Client: The target is DNA-directed RNA polymerase subunit Rpo6 from a Nitrososphaeria archaeon.

Target sequence: MERTEDKYYRRPLTKYEIARIIGGRALQLSLGAFPLVEVKPNDSPIDIAKRELEAGVLPIIIRRRKPDGTYVDIPVNELLKPIEQTVE

Starting minibinder: MSLVDEFVRIFREVIGDEDPELADSYERILRDLAKAVVASADDDDDRIILLAGVFSELLSELRYAKTGKKPDADEELAEDAHRLAQEYLRRR

Predicted complex (target, then binder):
């Protein structure tokens, strides 16, 4: 069992974290990054980034602040609702 | 003035003061992204938050290039970008 502190910082992504992830990835795609999911007709980079996040394929780490001022870095895919069931 | 035009104006005012060449090179990309954000969200609050997310990535890159510092926390950077965007919109 992880310490209570670790569980606390594994809460679901907030709306601001989601915006950060989708916005940043959409910018990377606009600059020529390779899409990690199937691109559909008339997709914008925003549409692609949303689908990448939903598919759990983004190798992105987010940083969250602890009460003592230090940080924890967490892979985004550990915080998504399981498409593949991530319970242990 | 459209939300797209306001976002591009904010970007140019914030980035253009620090790096005019970067602002010129990114403007078309950011205008197209802003259009995509507006099309993808159901209301203006969600649009502004997502636009702030796009803006926060540019802020992070610019600050990293200038200082070598990574952002403190991703949520805080996005919140700061959102607050900044709202301040600029109110000036209109």
């Amino acid at each position: 069992m992880e310490r209570t502190e670790d569980k606390y910082y594994r809460r679901p992504l907030t709306k601001y974290e989601i915006a950060r992830i989708i916005g940043g990835r959409a910018l990377q795609l606009s600059l020529g990054a390779f899409p990690l999911v199937e691109v559909k007709p008339n997709d914008s980079p925003i549409d692609i980034a949303k689908r990448e996040l939903e598919a759990g394929v983004l190798p992105i780490i987010i940083r969250r602040r602890k009460p003592d001022g230090t940080y924890v870095d967490i892979p985004v895919n550990e915080l998504l609702k399981p498409i593949e069931q991530t319970v242990e | 003035m459209s939300l797209v035009d306001e976002f591009v104006r904010i970007f140019r005012e914030v980035i253009g003061d620090e790096d005019p060449e970067l602002a010129d090179s990114y403007e078309r990309i950011l205008r197209d992204l802003a259009k995509a954000v507006v099309a993808s969200a159901d209301d203006d609050d969600d649009r502004i938050i997502l636009l702030a997310g796009v803006f926060s990535e540019l802020l992070s890159e610019l600050r990293y290039a200038k200082t070598g510092k990574k952002p403190d926390a991703d949520e805080e950077l996005a919140e700061d970008a959102h607050r900044l965007a709202q301040e600029y919109l109110r000036r209109r």

Consultant: Every structure and every effect on binding described here comes from computation, not from experiment.

Client: What does mutating the binder's Glu79 to Asp do?

Consultant: It is expected to hurt. Glu79, in the binder's fourth helix, lies against the target's Tyr16, whereas Asp makes no lasting contact. The charge is the same, so the likely problem is reach, as Asp is one carbon shorter. The starting design stays the reference.

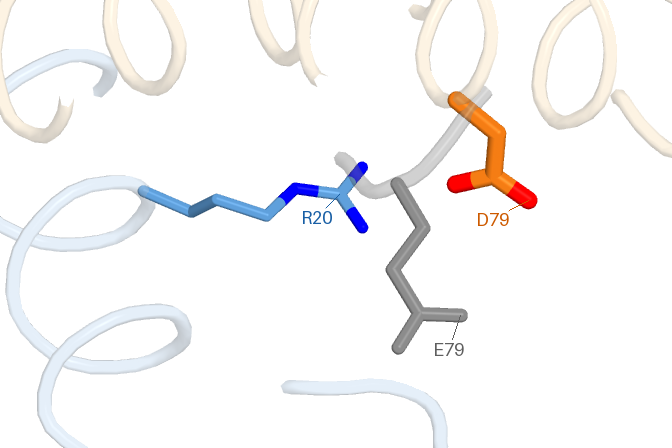
Glu79 to Asp near the target's Arg20, with the old binder overlaid on the new pose, the old side chain gray, the new one orange and target residues blue. Throughout, dashed lines are the polar contacts of just the one model drawn; the description keeps to bonds found in a majority of the models.

Client: And Ala36 to Asn?

Consultant: That is predicted to be strongly deleterious. Ala36, in the second helix, rests on the target's Ile46. Asn keeps that contact and also reaches the target's Ser44, but a larger, polar group probably fits poorly against this hydrophobic spot. The mutation is dropped.

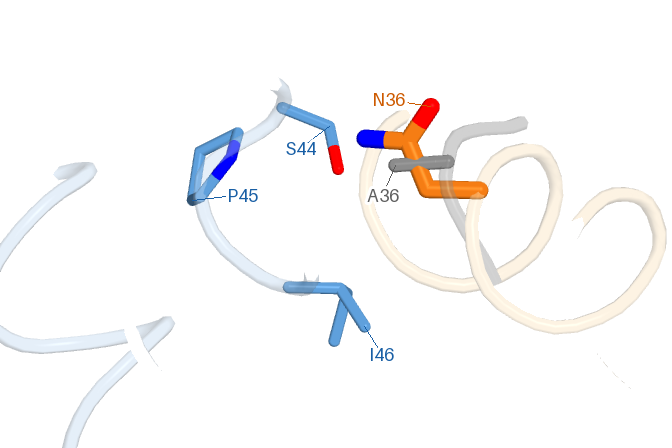
Ala36 to Asn beside the target's Ser44, Pro45 and Ile46.

Client: How about Leu30 to Val, Val54 to Thr and Ser60 to Ala together?

Consultant: The combination is expected to hurt. Binder positions 30 and 60 lose their light contacts with the target's Leu27 and Arg20, respectively. Thr54, in the third helix, sits on the target's Gly23 as Val did, but brings a hydroxyl to a nonpolar contact. Any of the three could be responsible, and none is kept.

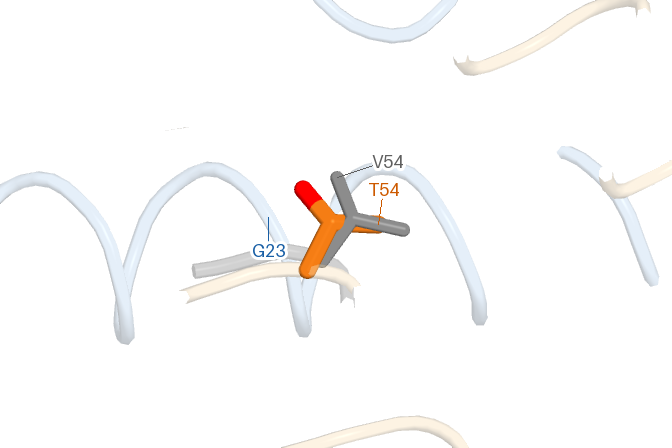
Val54 to Thr against the target's Gly23.

Client: What happens with Glu57 to Met?

Consultant: This variant is predicted to be deleterious. Glu57, in the third helix, forms a salt bridge with the target's Arg20 and lies against its Gly24 and Leu27. Met touches Arg20, Gly23 and Gly24, but its side chain offers no comparable polar interaction, which may explain the result. The reference is unchanged.

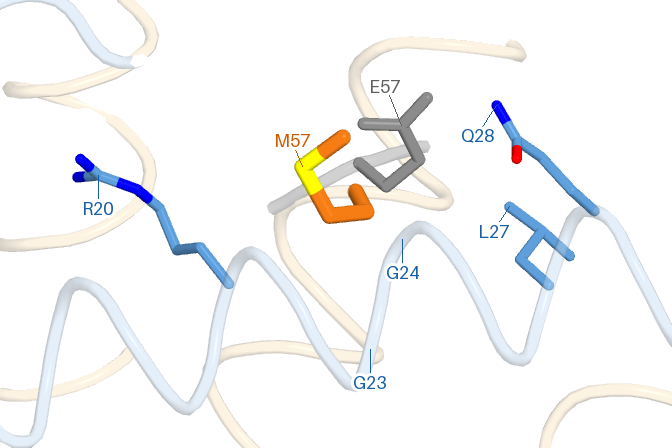
Glu57 to Met among the target's Arg20, Gly23, Gly24, Leu27 and Gln28.

Client: Suppose we combine Gly53 to Tyr, Pro71 to Val and Ala73 to Asp?

Consultant: Together they are expected to hurt. Tyr53 settles against the target's Ala19 and Arg20, which Gly only grazed, while the two loop positions lose their faint contacts around the target's Arg63. The binder's Asp74 also loses its salt bridge to Arg20. The ring may disturb that arginine, though the loop mutations could matter as much. All three are set aside.

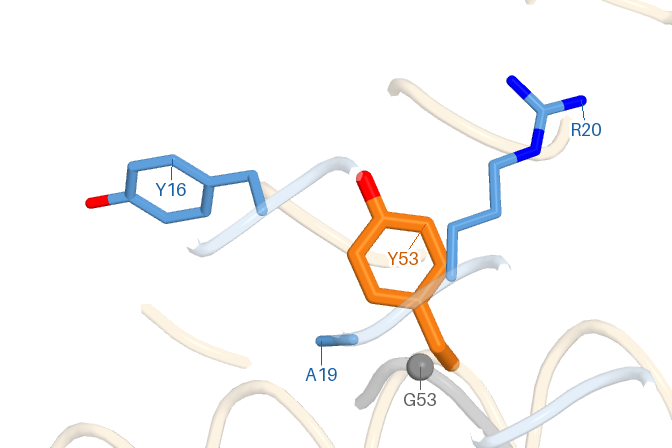
Gly53 to Tyr near the target's Tyr16, Ala19 and Arg20.

Client: What about Leu33 to Met, Ser40 to Lys and Glu57 to Lys?

Consultant: A strongly deleterious effect is predicted. Leu33, in the second helix, nestles among the target's Ala26, Leu27, Ser30, Pro45 and Ile46, and Met holds only Ala26 and Leu27. Lys40 trades a hydrogen bond with the target's Lys50 for one with Asn42 and a salt bridge to Asp47. Lys57 gives up the salt bridge to Arg20. Poorer packing at 33 is a plausible cause, but it is not isolated. The starting design remains the reference.

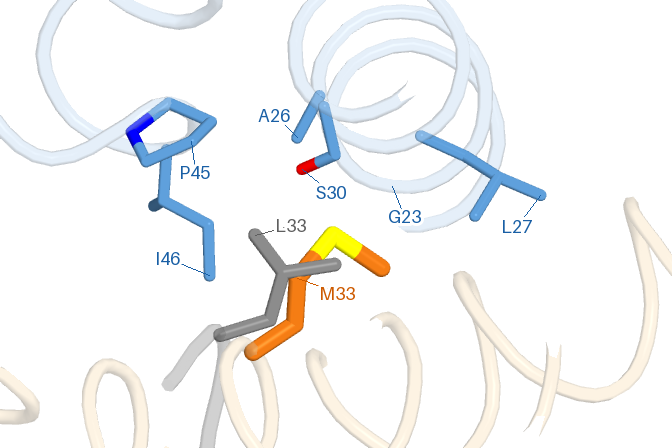
Leu33 to Met amid the target's Gly23, Ala26, Leu27, Ser30, Pro45 and Ile46.

Client: And Ser60 to Tyr, Asp72 to Gln and Asp74 to Tyr?

Consultant: These are expected to hurt. The binder's Asp72 forms a salt bridge with the target's Arg65 and a hydrogen bond with its Tyr71, and Gln keeps neither. Asp74, early in the fourth helix, pairs with the target's Arg20, touches Ile62 and hydrogen-bonds to the backbone of Arg63, whereas Tyr merely brushes Arg20. Tyr60 finds no stable partner. Removing two acids from a basic surface probably accounts for the loss, and the variant is discarded.

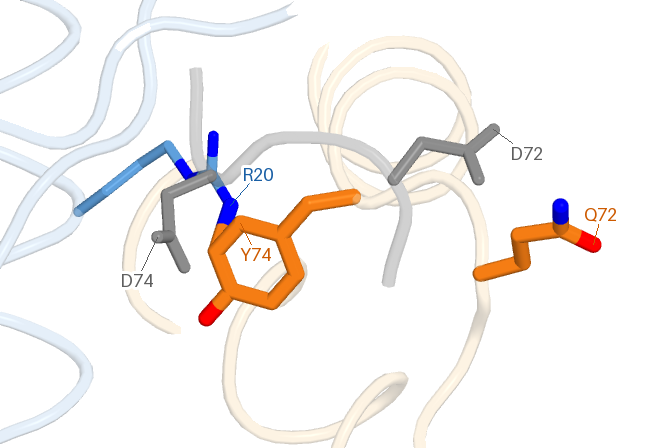
Asp74 to Tyr and Asp72 to Gln with the target's Arg20, the old binder overlaid on the new pose.

Client: What does Glu57 to Arg do?

Consultant: It is predicted to be beneficial. Arg57 still lies on the target's Gly24, but the salt bridge is gone and a positive charge now sits near the target's Arg20. Meanwhile the binder's Ser56 and Ser60 gain hydrogen bonds to Arg20, and these may outweigh the repulsion. The earlier variant containing Lys57 gained no such bonds, so charge alone seems insufficient. This becomes the reference.

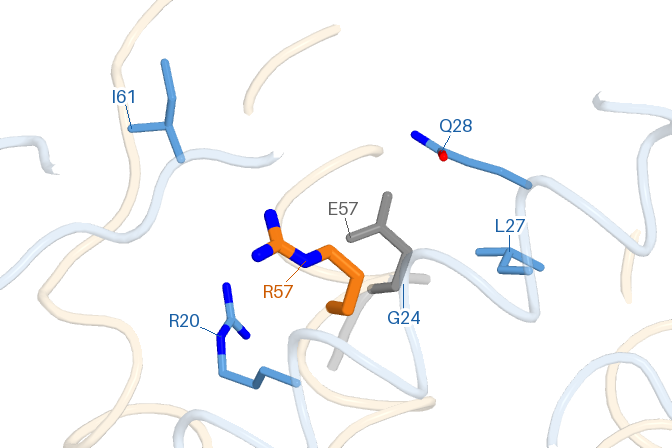
Glu57 to Arg with the target's Arg20, Gly24, Leu27, Gln28 and Ile61.

Client: On that background, what about Ser25 to Lys, Leu58 to Val and Leu89 to Met?

Consultant: The set is expected to help. Val58 keeps the contact with the target's Leu27, Lys25 just reaches its Leu31, and position 89 has no stable contact before or after. The binder's Ile29 gains packing on the target's Leu27 and Ser30, and Arg57 hydrogen-bonds to the backbone of Arg20, although the binder's Leu33 slips off Leu27 and its Leu50 off Ile46. The helices may be settling more favorably, but no single mutation can be credited. All three join Arg57 in the reference.

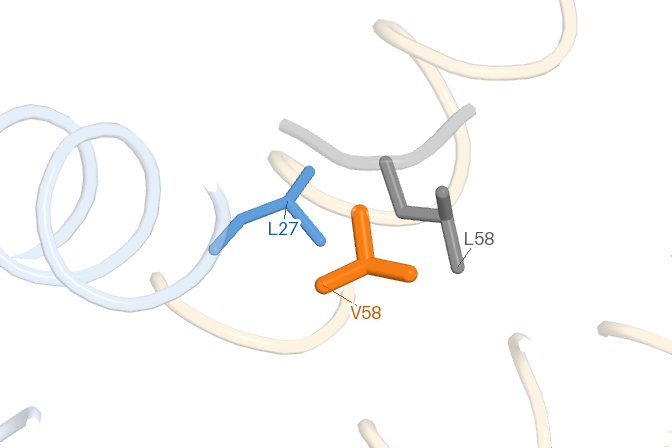
Leu58 to Val against the target's Leu27.

Client: How do Arg9 to Glu, Ala36 to Asp and Asp42 to Ser fare?

Consultant: They are expected to hurt badly. Binder positions 9 and 42 have no lasting target contact either way. Asp36 puts a charge against the target's Ser44 and Ile46, making it the main suspect given the Asn result. Farther off, the binder's Glu75 and His82 lose hydrogen bonds to the target's Thr14 and Tyr16. None is carried forward.

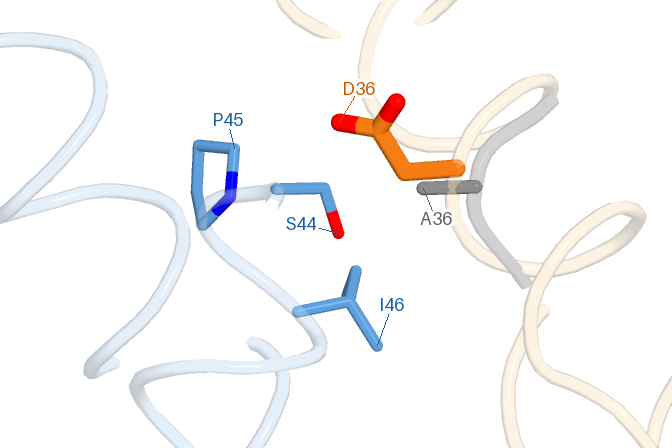
Ala36 to Asp beside the target's Ser44, Pro45 and Ile46.

Client: And Ala78 to Phe by itself?

Consultant: That is predicted to be deleterious. In the fourth helix, Phe touches the same target residues as Ala, Tyr16 and Arg20, while the binder's Ser56 and Arg57 lose their hydrogen bonds to Arg20. The ring probably crowds the arginine away from those partners. Ala78 stays.

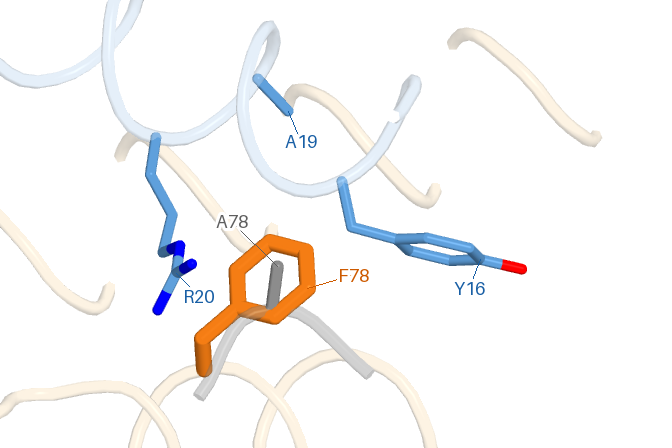
Ala78 to Phe near the target's Tyr16, Ala19 and Arg20.

Client: What if Pro20 to Glu and Ala36 to Asp accompany Ala78 to Phe?

Consultant: This variant is also expected to hurt. The binder's position 20 makes no stable contact with either side chain. Asp36 again meets the target's Ser44 and Ile46, and Phe78 its Tyr16 and Arg20. The binder's Ser56 loses a backbone hydrogen bond to Arg20, and its Tyr26 and Ile29 come off the target's Leu27. The contacts do not explain why the penalty is milder than in the previous Asp36 variant. The reference holds.

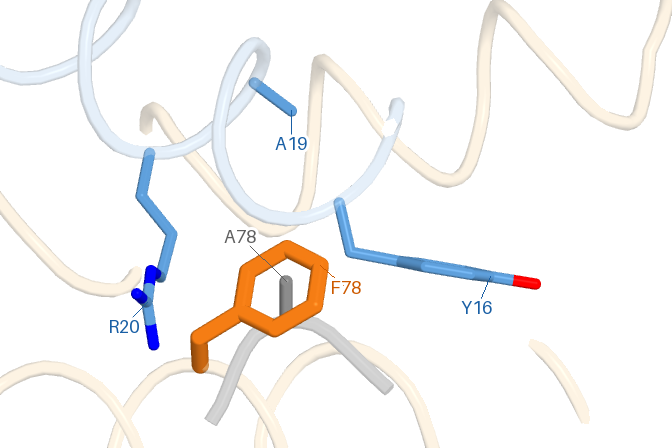
Ala78 to Phe, in the variant with Glu20 and Asp36, beside the target's Tyr16, Ala19 and Arg20.

Client: And Ala36 to Asp, Asp74 to Glu and Ala78 to Phe?

Consultant: The prediction is that they are deleterious. Asp36 and Phe78 touch the same target residues as before. Glu74 preserves the charge but loses Asp's hold on the target's Arg20, Ile62 and Arg63. Each mutation is a plausible contributor, and none is retained.

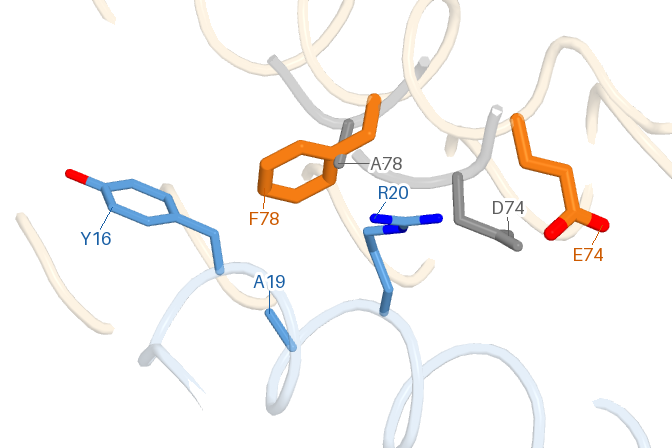
Asp74 to Glu and Ala78 to Phe near the target's Tyr16, Ala19 and Arg20, with the old binder overlaid on the new pose.

Client: What about Asp74 to Glu and Ala78 to Phe with Gln86 to Arg?

Consultant: That trio is expected to hurt. Binder position 86 has no persistent contact as Gln or Arg. Glu74 is again disengaged, Phe78 lies on the target's Tyr16 and Arg20, and the binder's Ser56 loses its hydrogen bonds to Arg20. Disruption around that arginine is the likely cost, so the reference is kept.

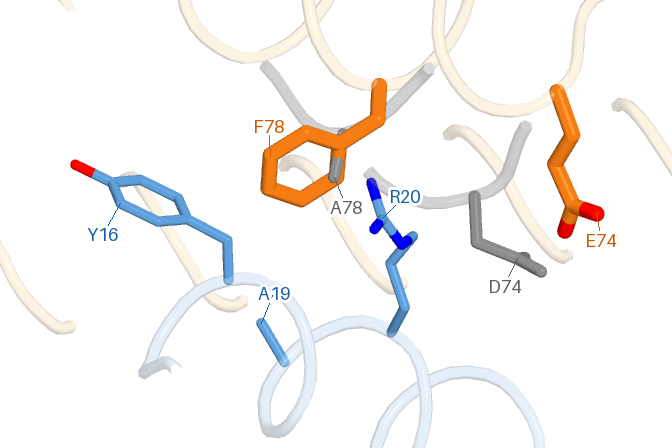
Asp74 to Glu and Ala78 to Phe in the Arg86 variant, with the old binder overlaid on the new pose and the target's Tyr16, Ala19 and Arg20 shown.

Client: How about Ala36 to Met, Val58 to Glu and His82 to Tyr?

Consultant: They are predicted to be severely deleterious. No reliable bound arrangement emerges, so the new contacts cannot be read. In the reference, Ala36 rests on the target's Ile46, Val58 on Leu27, and His82 both touches and hydrogen-bonds to Tyr16. Extra bulk at 36 or a charge against Leu27 could be responsible, but that is conjecture. The variant is dropped.

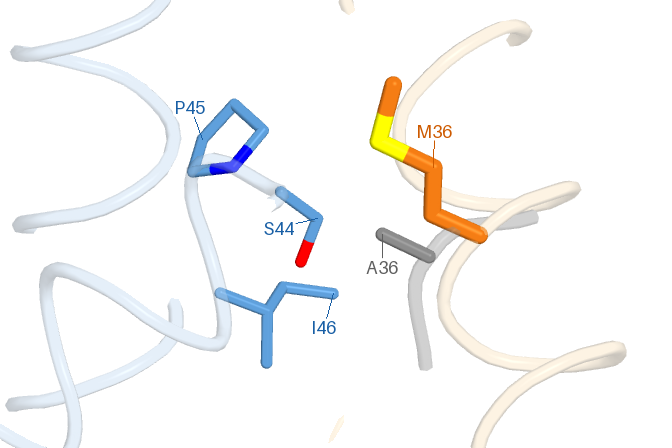
Ala36 to Met with the target's Ser44, Pro45 and Ile46.

Client: And Val54 to Ala, Arg57 to Tyr and Leu77 to Met?

Consultant: Those are expected to hurt considerably. Ala54 sits on the target's Gly23, which Val only skimmed, and Met77 touches its Arg20 as Leu did. Tyr57 lies on the target's Gly24 and Leu27 but gives up Arg57's packing and hydrogen bond with Arg20. That may be the main loss, although the binder's Leu33 and Pro71 also lose contacts with the target's Pro45 and Arg63. The reference stands.

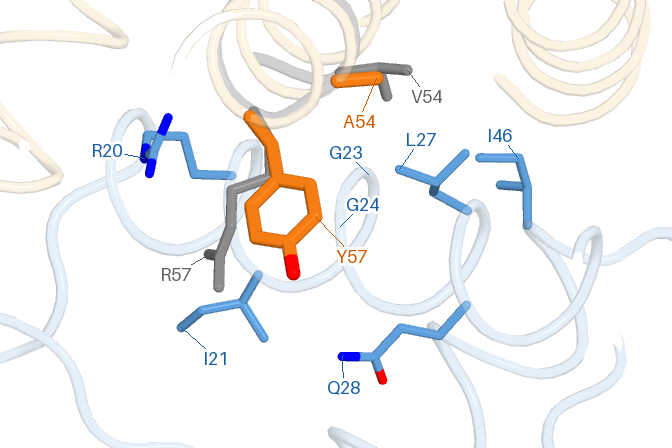
Arg57 to Tyr and Val54 to Ala among the target's Arg20, Ile21, Gly23, Gly24, Leu27, Gln28 and Ile46.

Client: What do Ser56 to Ala, Asp72 to Glu and Glu79 to His do?

Consultant: Their combined effect is predicted to be strongly deleterious. Ala56 loses Ser's hydrogen bonds to the target's Arg20. Glu72, in the loop, only brushes the target's Arg63 and Tyr71, without Asp's salt bridge to Arg65 or hydrogen bond to Tyr71. His79 comes away from the target's Tyr16. Three separate attachments weaken at once, so their shares are unclear. None is adopted.

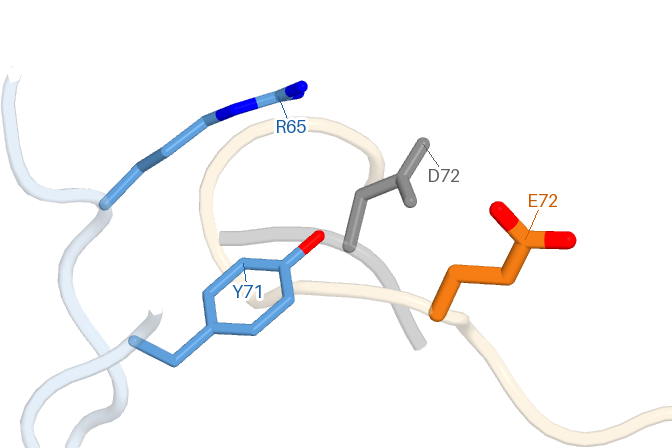
Asp72 to Glu near the target's Arg65 and Tyr71.

Client: And Asp74 to Glu alone?

Consultant: It is expected to hurt a great deal. Position 74 loses its salt bridge to the target's Arg20, its packing on Ile62 and its hydrogen bonds to the Arg63 backbone. The binder's Ser56 lets go of Arg20 too. Since the charge is unchanged, the site apparently needs Asp's shorter length. The penalty exceeds that of the combinations containing Glu74, so these effects do not simply add. Asp74 stays.

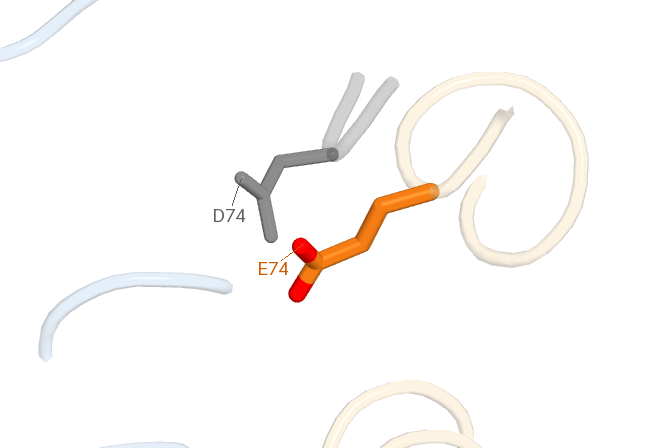
Asp74 to Glu, with the old binder overlaid on the new pose and no target residue near enough to draw.

Client: Which design comes out best overall?

Consultant: The one carrying Ser25 to Lys, Glu57 to Arg, Leu58 to Val and Leu89 to Met. It is predicted to bind better than the start, with a confidently modelled interface.

Its sequence is: MSLVDEFVRIFREVIGDEDPELADKYERILRDLAKAVVASADDDDDRIILLAGVFSRVLSELRYAKTGKKPDADEELAEDAHRLAQEYMRRR

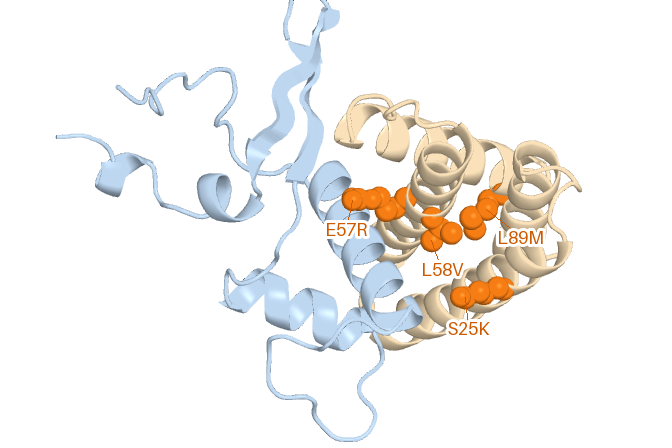
The whole final complex, with the target pale blue, the binder pale orange and side chains that differ from the start as orange spheres.

Client: So what does this target want from a binder?

Consultant: The predictions favor a polar network around the target's Arg20, supplied by the binder's Ser56, Arg57, Ser60 and Asp74. Asp74 also ties onto the strand at the target's Arg63, while Asp72 and Glu76 pair with its Arg65. The target's Tyr16 is covered by the binder's Ile49, Glu75, Glu79, His82 and a small Ala78.

The nonpolar surface from the target's Ala19 to Leu31, together with Pro45 and Ile46, is matched by the binder's Tyr26, Ile29, Leu33, Ala36, Val37, Leu50 and Val58. Several of these rest on modelled contacts alone, without an isolated mutation.

The predictions argue against larger or polar side chains at binder position 36, a bulky ring at 78, and swapping Asp and Glu at 74 or 79, where length appears to matter even when charge is preserved.